# Mutating a minibinder against a YgiT-type zinc finger protein

The surface this binder covers runs from the target's strands and loops onto a helical stretch, mixing exposed hydrophobic side chains with many acidic ones. The target is a YgiT-type zinc finger protein from a Spirochaetales bacterium, and the 89-residue minibinder meets it mainly through its first and third helices.

Target sequence: MMEEILCPHCQVVKTMTLIRQTEIFEEGGKSITYEIEFFRCPDCHEEWEEEAQLDRNLKAAREAYDRL

Starting binder: KKKKNRFFNIKARVERLIDLFKEVLERLKSKKPDDEVEELIEEFIEIVEEFYEAEENSKDWESSLKVSRKFLKKLIKFQAKLVKLIKKN

Co-folded model of the target and the binder:
Amino acid sequence: MMEEILCPHCQVVKTMTLIRQTEIFEEGGKSITYEIEFFRCPDCHEEWEEEAQLDRNLKAAREAYDRL
Amino acid sequence: KKKKNRFFNIKARVERLIDLFKEVLERLKSKKPDDEVEELIEEFIEIVEEFYEAEENSKDWESSLKVSRKFLKKLIKFQAKLVKLIKKN
Repeated sequence: MMEEILCPHCQVVKTMTLIRQTEIFEEGGKSITYEIEFFRCPDCHEEWEEEAQLDRNLKAAREAYDRL
Repeated sequence: KKKKNRFFNIKARVERLIDLFKEVLERLKSKKPDDEVEELIEEFIEIVEEFYEAEENSKDWESSLKVSRKFLKKLIKFQAKLVKLIKKN
């Protein structure tokens, strides 16, 4: 999936790298993990989320929080 | 204080994006001063003012989360307008 995204740090519209990774959430001695997806600038490593990615990532984070 | 997951860190992400977009808009204004750039600057200023007012009125992290999520989406939509303007030229 190739999208042109403004890297606001580089101030250049470019193709960004799609990253999928596990994020760890720690609360009260418990550790919960969930999967997130975002774009990362290949030059400066600034992170970027599209609206759908933001919604999915926040839903995953909220669900992890609710399991505590 | 401590770096947290995306759920608790969203306000800082909005604030960082505001700073970065400010730099982008300043560059666009100096490079290509026209009505479209000025309209985007006015829209951006309104978004920023609304964000800080709403955050100032939020009293707990749940309220701040709702405000920050709303405004992060507004900034994502705004970025699409910046891309469209940049590519138009």

Nothing here is measured: all structures and outcomes are computed predictions. Each mutant is built on the best design so far and compared with it.

## N to R at position 9, I to L at position 10

How do these mutations change binding? They are predicted to boost it. In helix 1, binder N9 has no steady partner, whereas arginine reaches target E23 to form a salt bridge. Position 10 rests against target L58 before and after. The bridge is a tempting explanation, but the mutations arrive together, so neither can claim the gain. Both are carried forward.

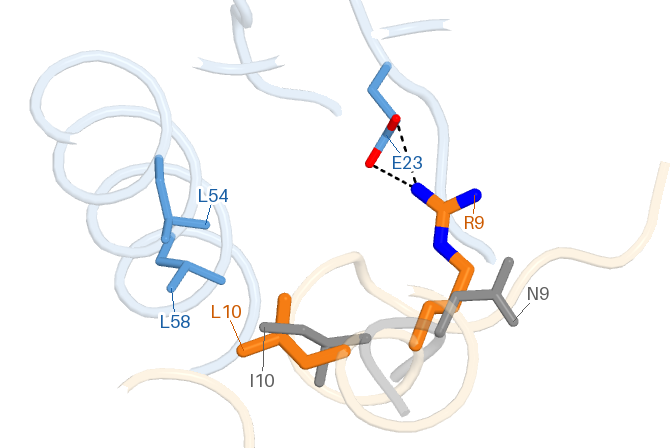
N to R at position 9 and I to L at position 10 by target E23, L54 and L58, with old side chains gray, new ones orange and target residues blue. Dashes in these pictures mark polar contacts in a single prediction; some don't hold up in repeat predictions, and the text doesn't count them.

## F to L at position 21, L to E at position 82

Does this pair help, hurt or do nothing? It hurts badly in the prediction and is dropped. Binder F21 lies against target P8 and W48, and binder L82 against target L6. The mutant cannot be placed reliably, so its contacts are unknown. Shrinking one hydrophobic side chain and charging another plausibly disrupts this patch, though either could be responsible.

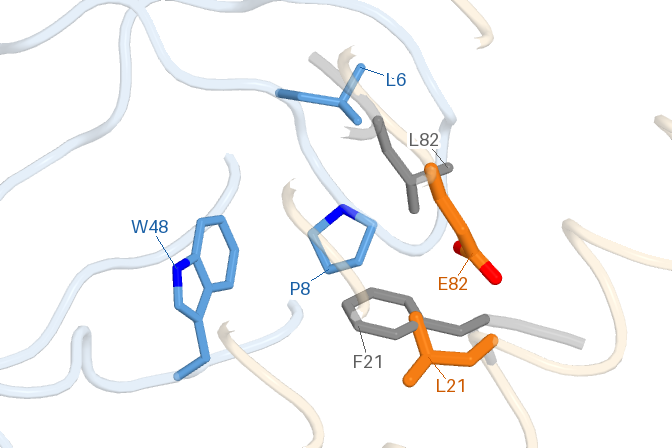
F to L at position 21 and L to E at position 82, with target L6, P8 and W48.

## F to I at position 7

Is binding up, down or flat? Up, as modelled, and the mutation stays. Isoleucine in helix 1 touches target A61, R62 and Y65, just as phenylalanine does. The smaller, branched side chain may fit the target's helix better, but the contacts alone don't explain the gain.

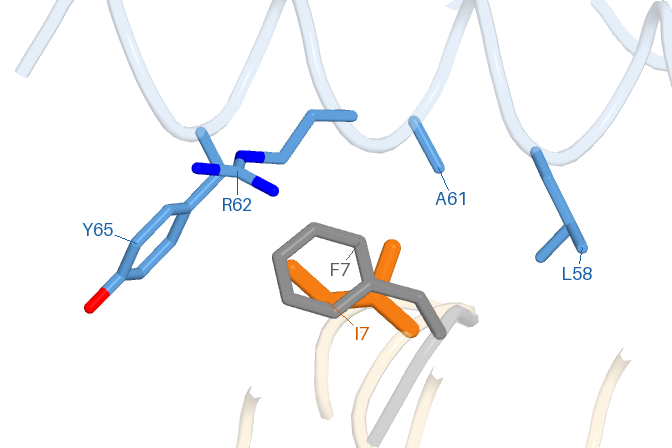
F to I at position 7, with target L58, A61, R62 and Y65.

## L to I at position 10

True or false: restoring isoleucine favors binding? False; predicted binding is about the same. Either isomer covers target L58, suggesting that this spot accepts both shapes. Leucine stays.

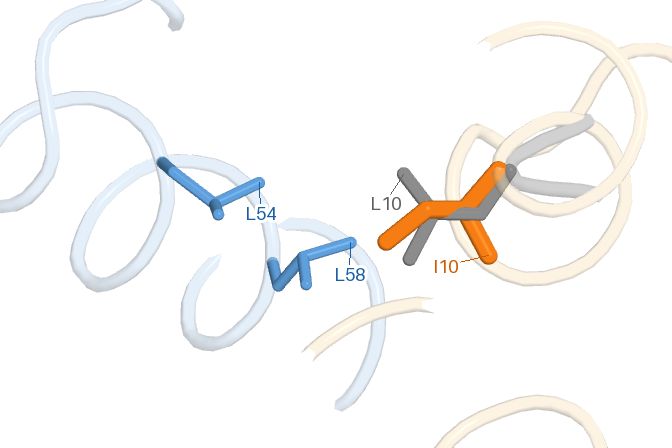
L to I at position 10, with target L54 and L58.

## Q to N at position 79

What does this shortening do to binding? It strengthens it in the prediction and is kept. Both amides sit in helix 3 against target L6 and W48, but asparagine adds a hydrogen bond to the backbone of L6. Being one carbon shorter probably puts the amide at a suitable distance. Nearby, binder L17 gains contact with target P8, while binder F21 loses target W48.

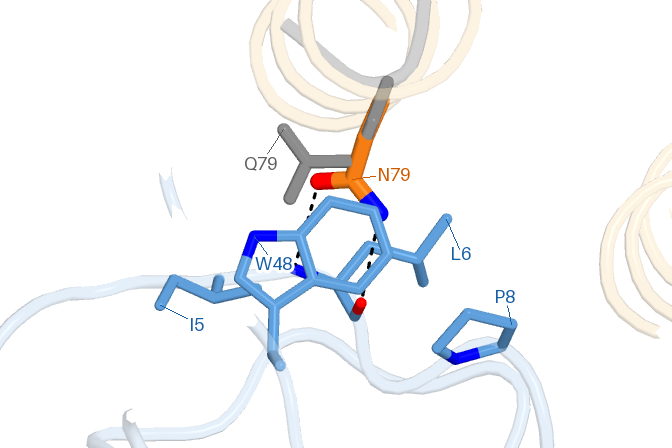
Q to N at position 79, with target I5, L6, P8 and W48.

## N to S at position 5, I to E at position 7

Helpful, harmful or neutral? Neutral, by prediction, so neither is kept. Binder N5, in a loop, touches target F25 and A61 and hydrogen-bonds to the latter's backbone; serine only grazes target Y34 and A61. Glutamate at 7 gives up target A61 and Y65 but forms a salt bridge with R62, which may offset the losses.

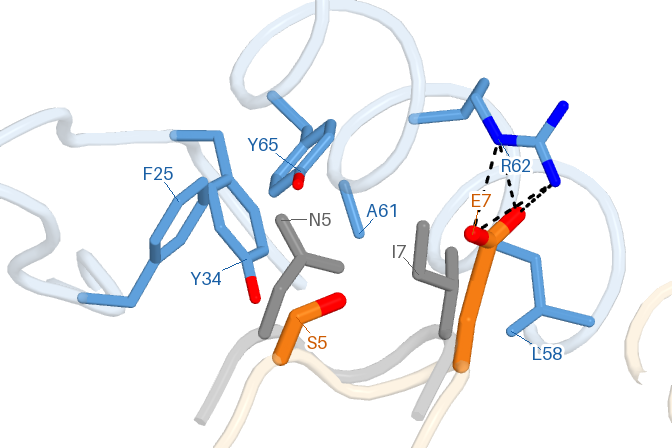
N to S at position 5 and I to E at position 7, with target F25, Y34, A61, R62 and Y65.

## K to N at position 2

Does binding rise, fall or hold? It is predicted to hold, and lysine stays. This loop residue has no lasting contact with the target, and asparagine merely brushes target E26, so little seems to be at stake.

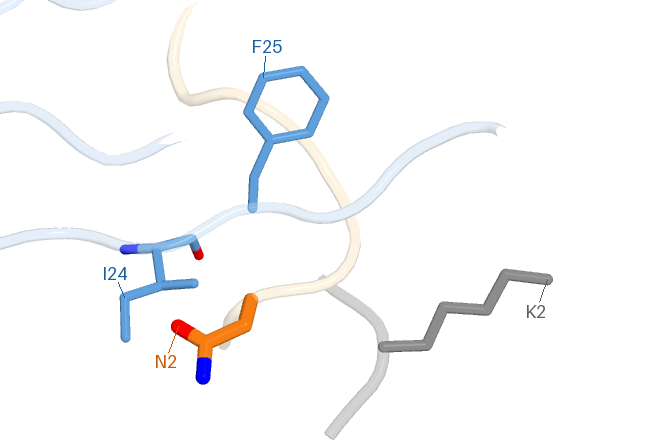
K to N at position 2 near target I24 and F25, with the old binder laid onto the new pose.

## I to E at position 7

True or false: glutamate on its own favors binding? False; computed binding hardly moves. Again, hydrophobic contact with target A61 and Y65 is exchanged for a salt bridge to target R62, apparently an even trade. Isoleucine remains.

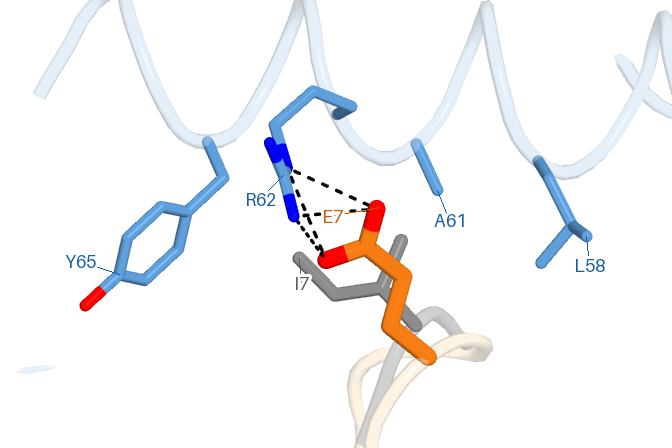
I to E at position 7, with target L58, A61, R62 and Y65.

## I to Y at position 76

How does tyrosine here affect binding? It is predicted to erode it and is discarded. Binder I76, in helix 3, nestles against target W48, E50 and E51. Tyrosine loses target E51, reaches L54 and hydrogen-bonds to E49. Meanwhile, binder L17 parts from target P8, and binder K77 from target E51. The bulky ring may unsettle the surrounding fit by more than its new bond repays.

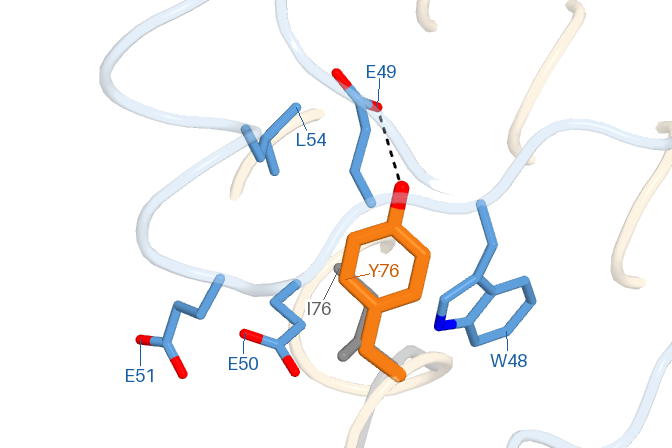
I to Y at position 76, with target W48, E49, E50, E51 and L54.

## R to Q at position 9

Does removing this charge help, hurt or neither? Neither, in the prediction, and arginine stays. Glutamine loses the salt bridge to target E23 and finds no steady replacement. Since reverting position 10 is also neutral, the first mutant's gain cannot be pinned on either mutation.

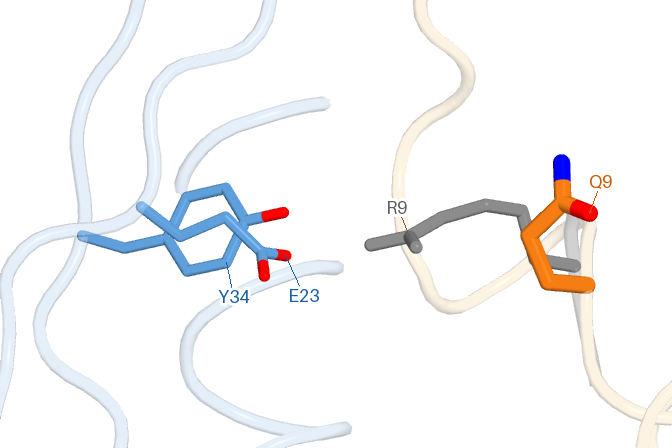
R to Q at position 9, with target E23 and Y34.

## I to N at position 45

Up, down or flat? Predicted binding is flat, and the mutation is left behind. Position 45 lies in helix 2, where neither side chain makes steady contact with the target.

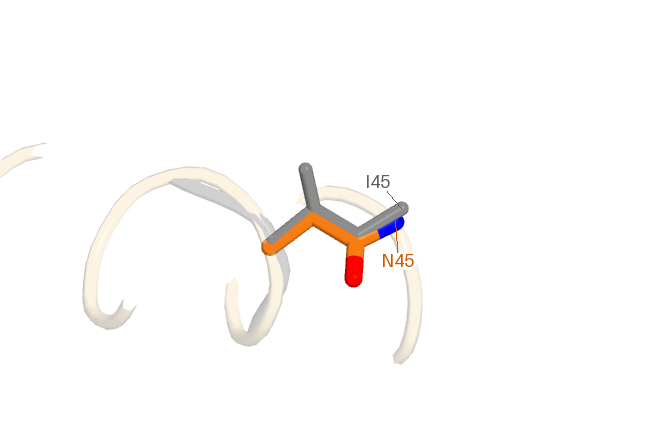
I to N at position 45, with no target residue close enough to draw.

## N to F at position 79

True or false: phenylalanine here favors binding? False; it is predicted to disfavor it strongly, so asparagine stays. The ring touches target L6, P8 and W48 but cannot hydrogen-bond to the L6 backbone. Distant contacts shift too: binder N5 loses target A61, and binder R6 its salt bridge to target E23. Glutamine also lacks the backbone bond, so bulk may add to the damage by nudging the whole binder.

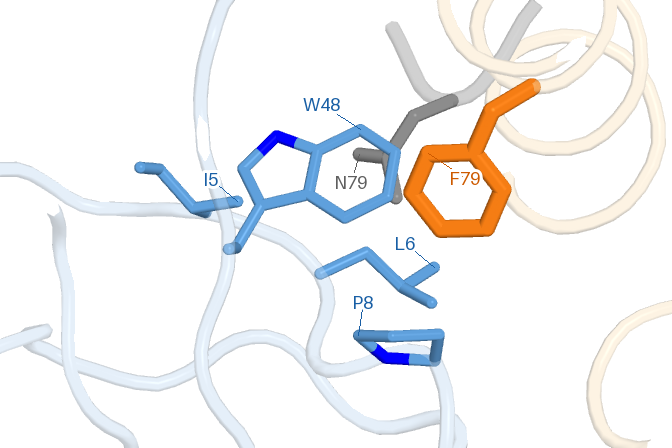
N to F at position 79, with target I5, L6, P8 and W48.

## E to N at position 23, A to K at position 80

What do these mutations do to binding? They leave it about as it is in the model, and neither is kept. Binder position 23 skims target Q11 either way. Lysine at 80 forms a salt bridge with target E50 where alanine has no steady contact, but water may compete enough to cancel the benefit.

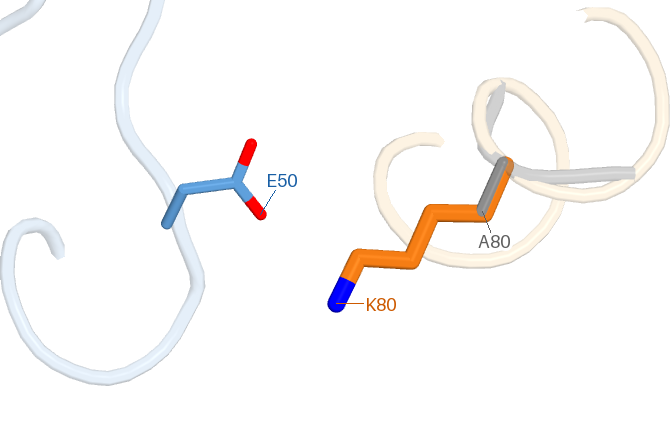
A to K at position 80, with target E50.

## R to Y at position 9, K to M at position 73

Helpful, harmful or neutral? The prediction is neutral, and the pair is set aside. Tyrosine loses the bridge to target E23. Methionine loses the one to target D55 but still lies against E51, L54 and D55, so it may stand in for lysine's hydrocarbon stem.

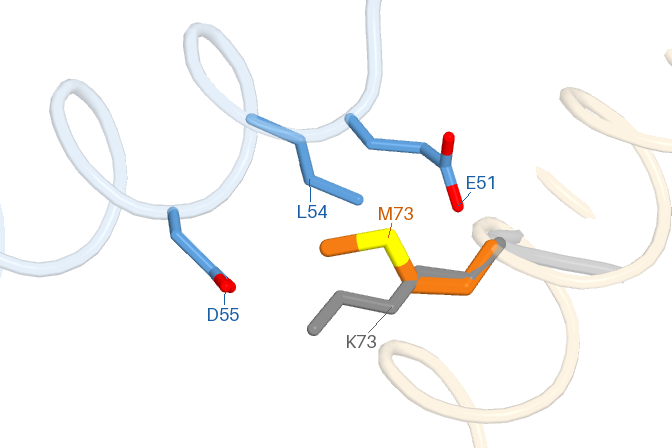
K to M at position 73, with target E51, L54 and D55.

## N to L at position 5

Does binding go up, go down or stay flat? Flat, as computed, so asparagine remains. Leucine gives up the hydrogen bond to the backbone of target A61 while spreading across F25, Y34, A61 and Y65. Wider hydrophobic contact seems to compensate.

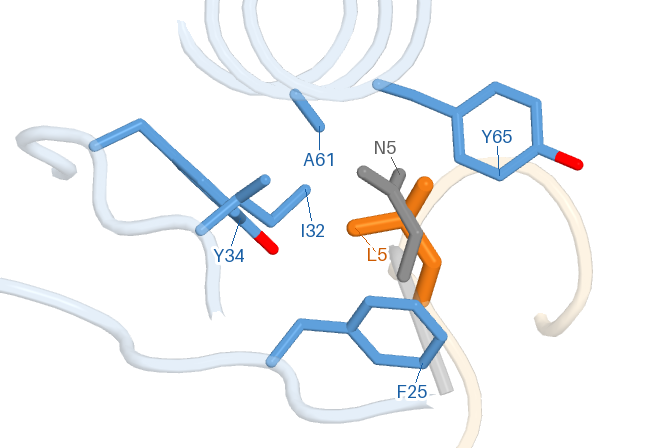
N to L at position 5, with target F25, Y34, A61 and Y65.

## R to F at position 9

True or false: this aromatic ring favors binding? False; predicted binding is essentially unaffected, and arginine is retained. Like glutamine and tyrosine, phenylalanine finds no steady partner, reinforcing the idea that this bridge to target E23 is dispensable.

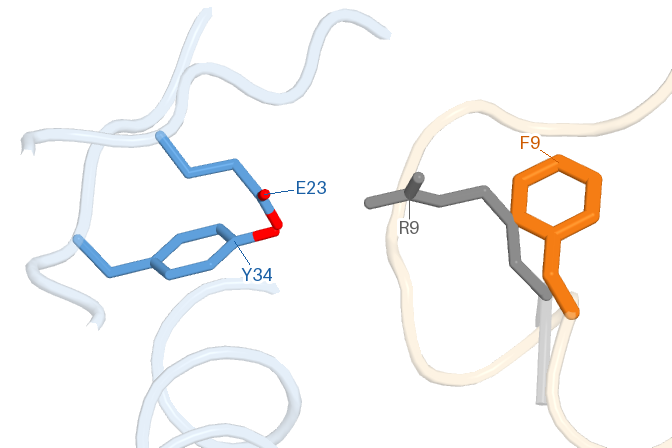
R to F at position 9, with target E23 and Y34.

## R to D at position 27, V to A at position 83

How does binding respond? It is expected to stay much the same, and neither mutation is adopted. Aspartate loses arginine's hydrogen bond to target Q11. Valine rests on target I5, L6 and V13, while alanine scarcely reaches L6 and V13. Binder I86 shifts onto target L6 and binder K87 onto target V13, perhaps making up the difference.

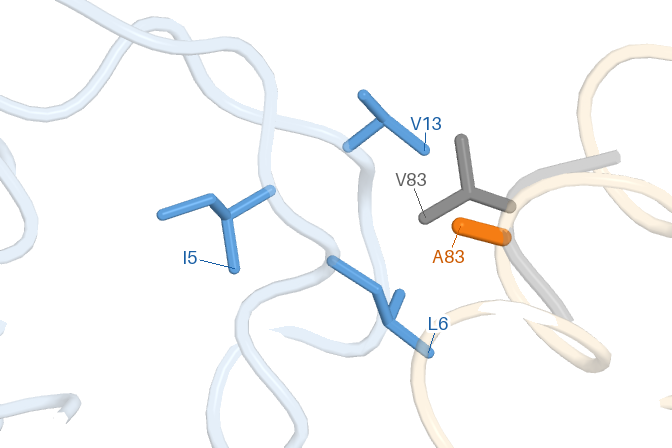
V to A at position 83, with target I5, L6 and V13.

## R to K at position 6

Does lysine help, hurt or make no difference? It makes little predicted difference, so arginine stays. Lysine drops the salt bridge to target E23 but keeps the one to E49, along with the backbone hydrogen bond to Y34 and contact with N57. It also touches target L58. Either long, positive side chain seems to serve.

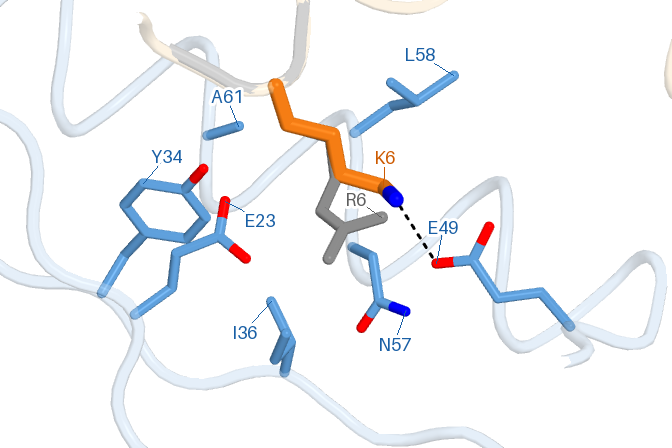
R to K at position 6, with target E23, Y34, E49, N57 and L58.

## The resulting design

The best design overall carries F to I at position 7, N to R at position 9, I to L at position 10 and Q to N at position 79. It is predicted to bind far better than the start, with a confidently modelled interface.

Final binder: KKKKNRIFRLKARVERLIDLFKEVLERLKSKKPDDEVEELIEEFIEIVEEFYEAEENSKDWESSLKVSRKFLKKLIKFNAKLVKLIKKN

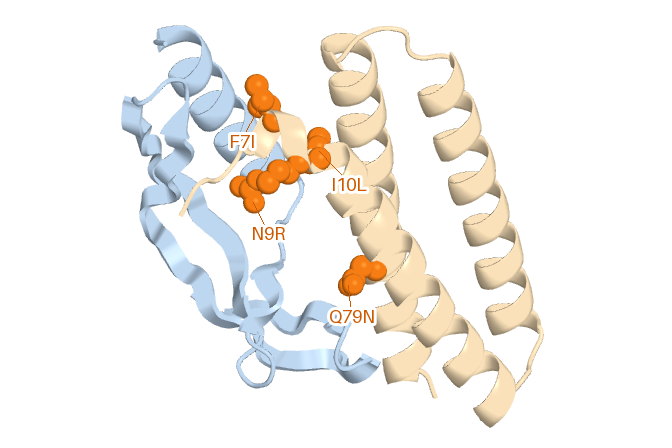
The whole final complex, with the target pale blue, the binder pale orange and side chains that differ from the start as orange spheres.

## What this target wants from a binder

The predictions are most sensitive around target L6, P8 and W48. There they favor a short amide at binder position 79 that can reach the target's backbone, and isoleucine over tyrosine at 76. They also favor keeping the hydrophobic binder residues F21 and L82, though these are tested only together.

Along the target's helix, they prefer isoleucine to phenylalanine at binder position 7, with glutamate about as good as isoleucine, and accept leucine or isoleucine at 10. Binder R6, R13, R16, R69 and K73 complement the acidic surface, but the individual salt bridges added or removed here matter little.

The changes to avoid, by these predictions, are aromatic rings at binder positions 76 and 79, and shrinking position 21 while putting a negative charge at 82.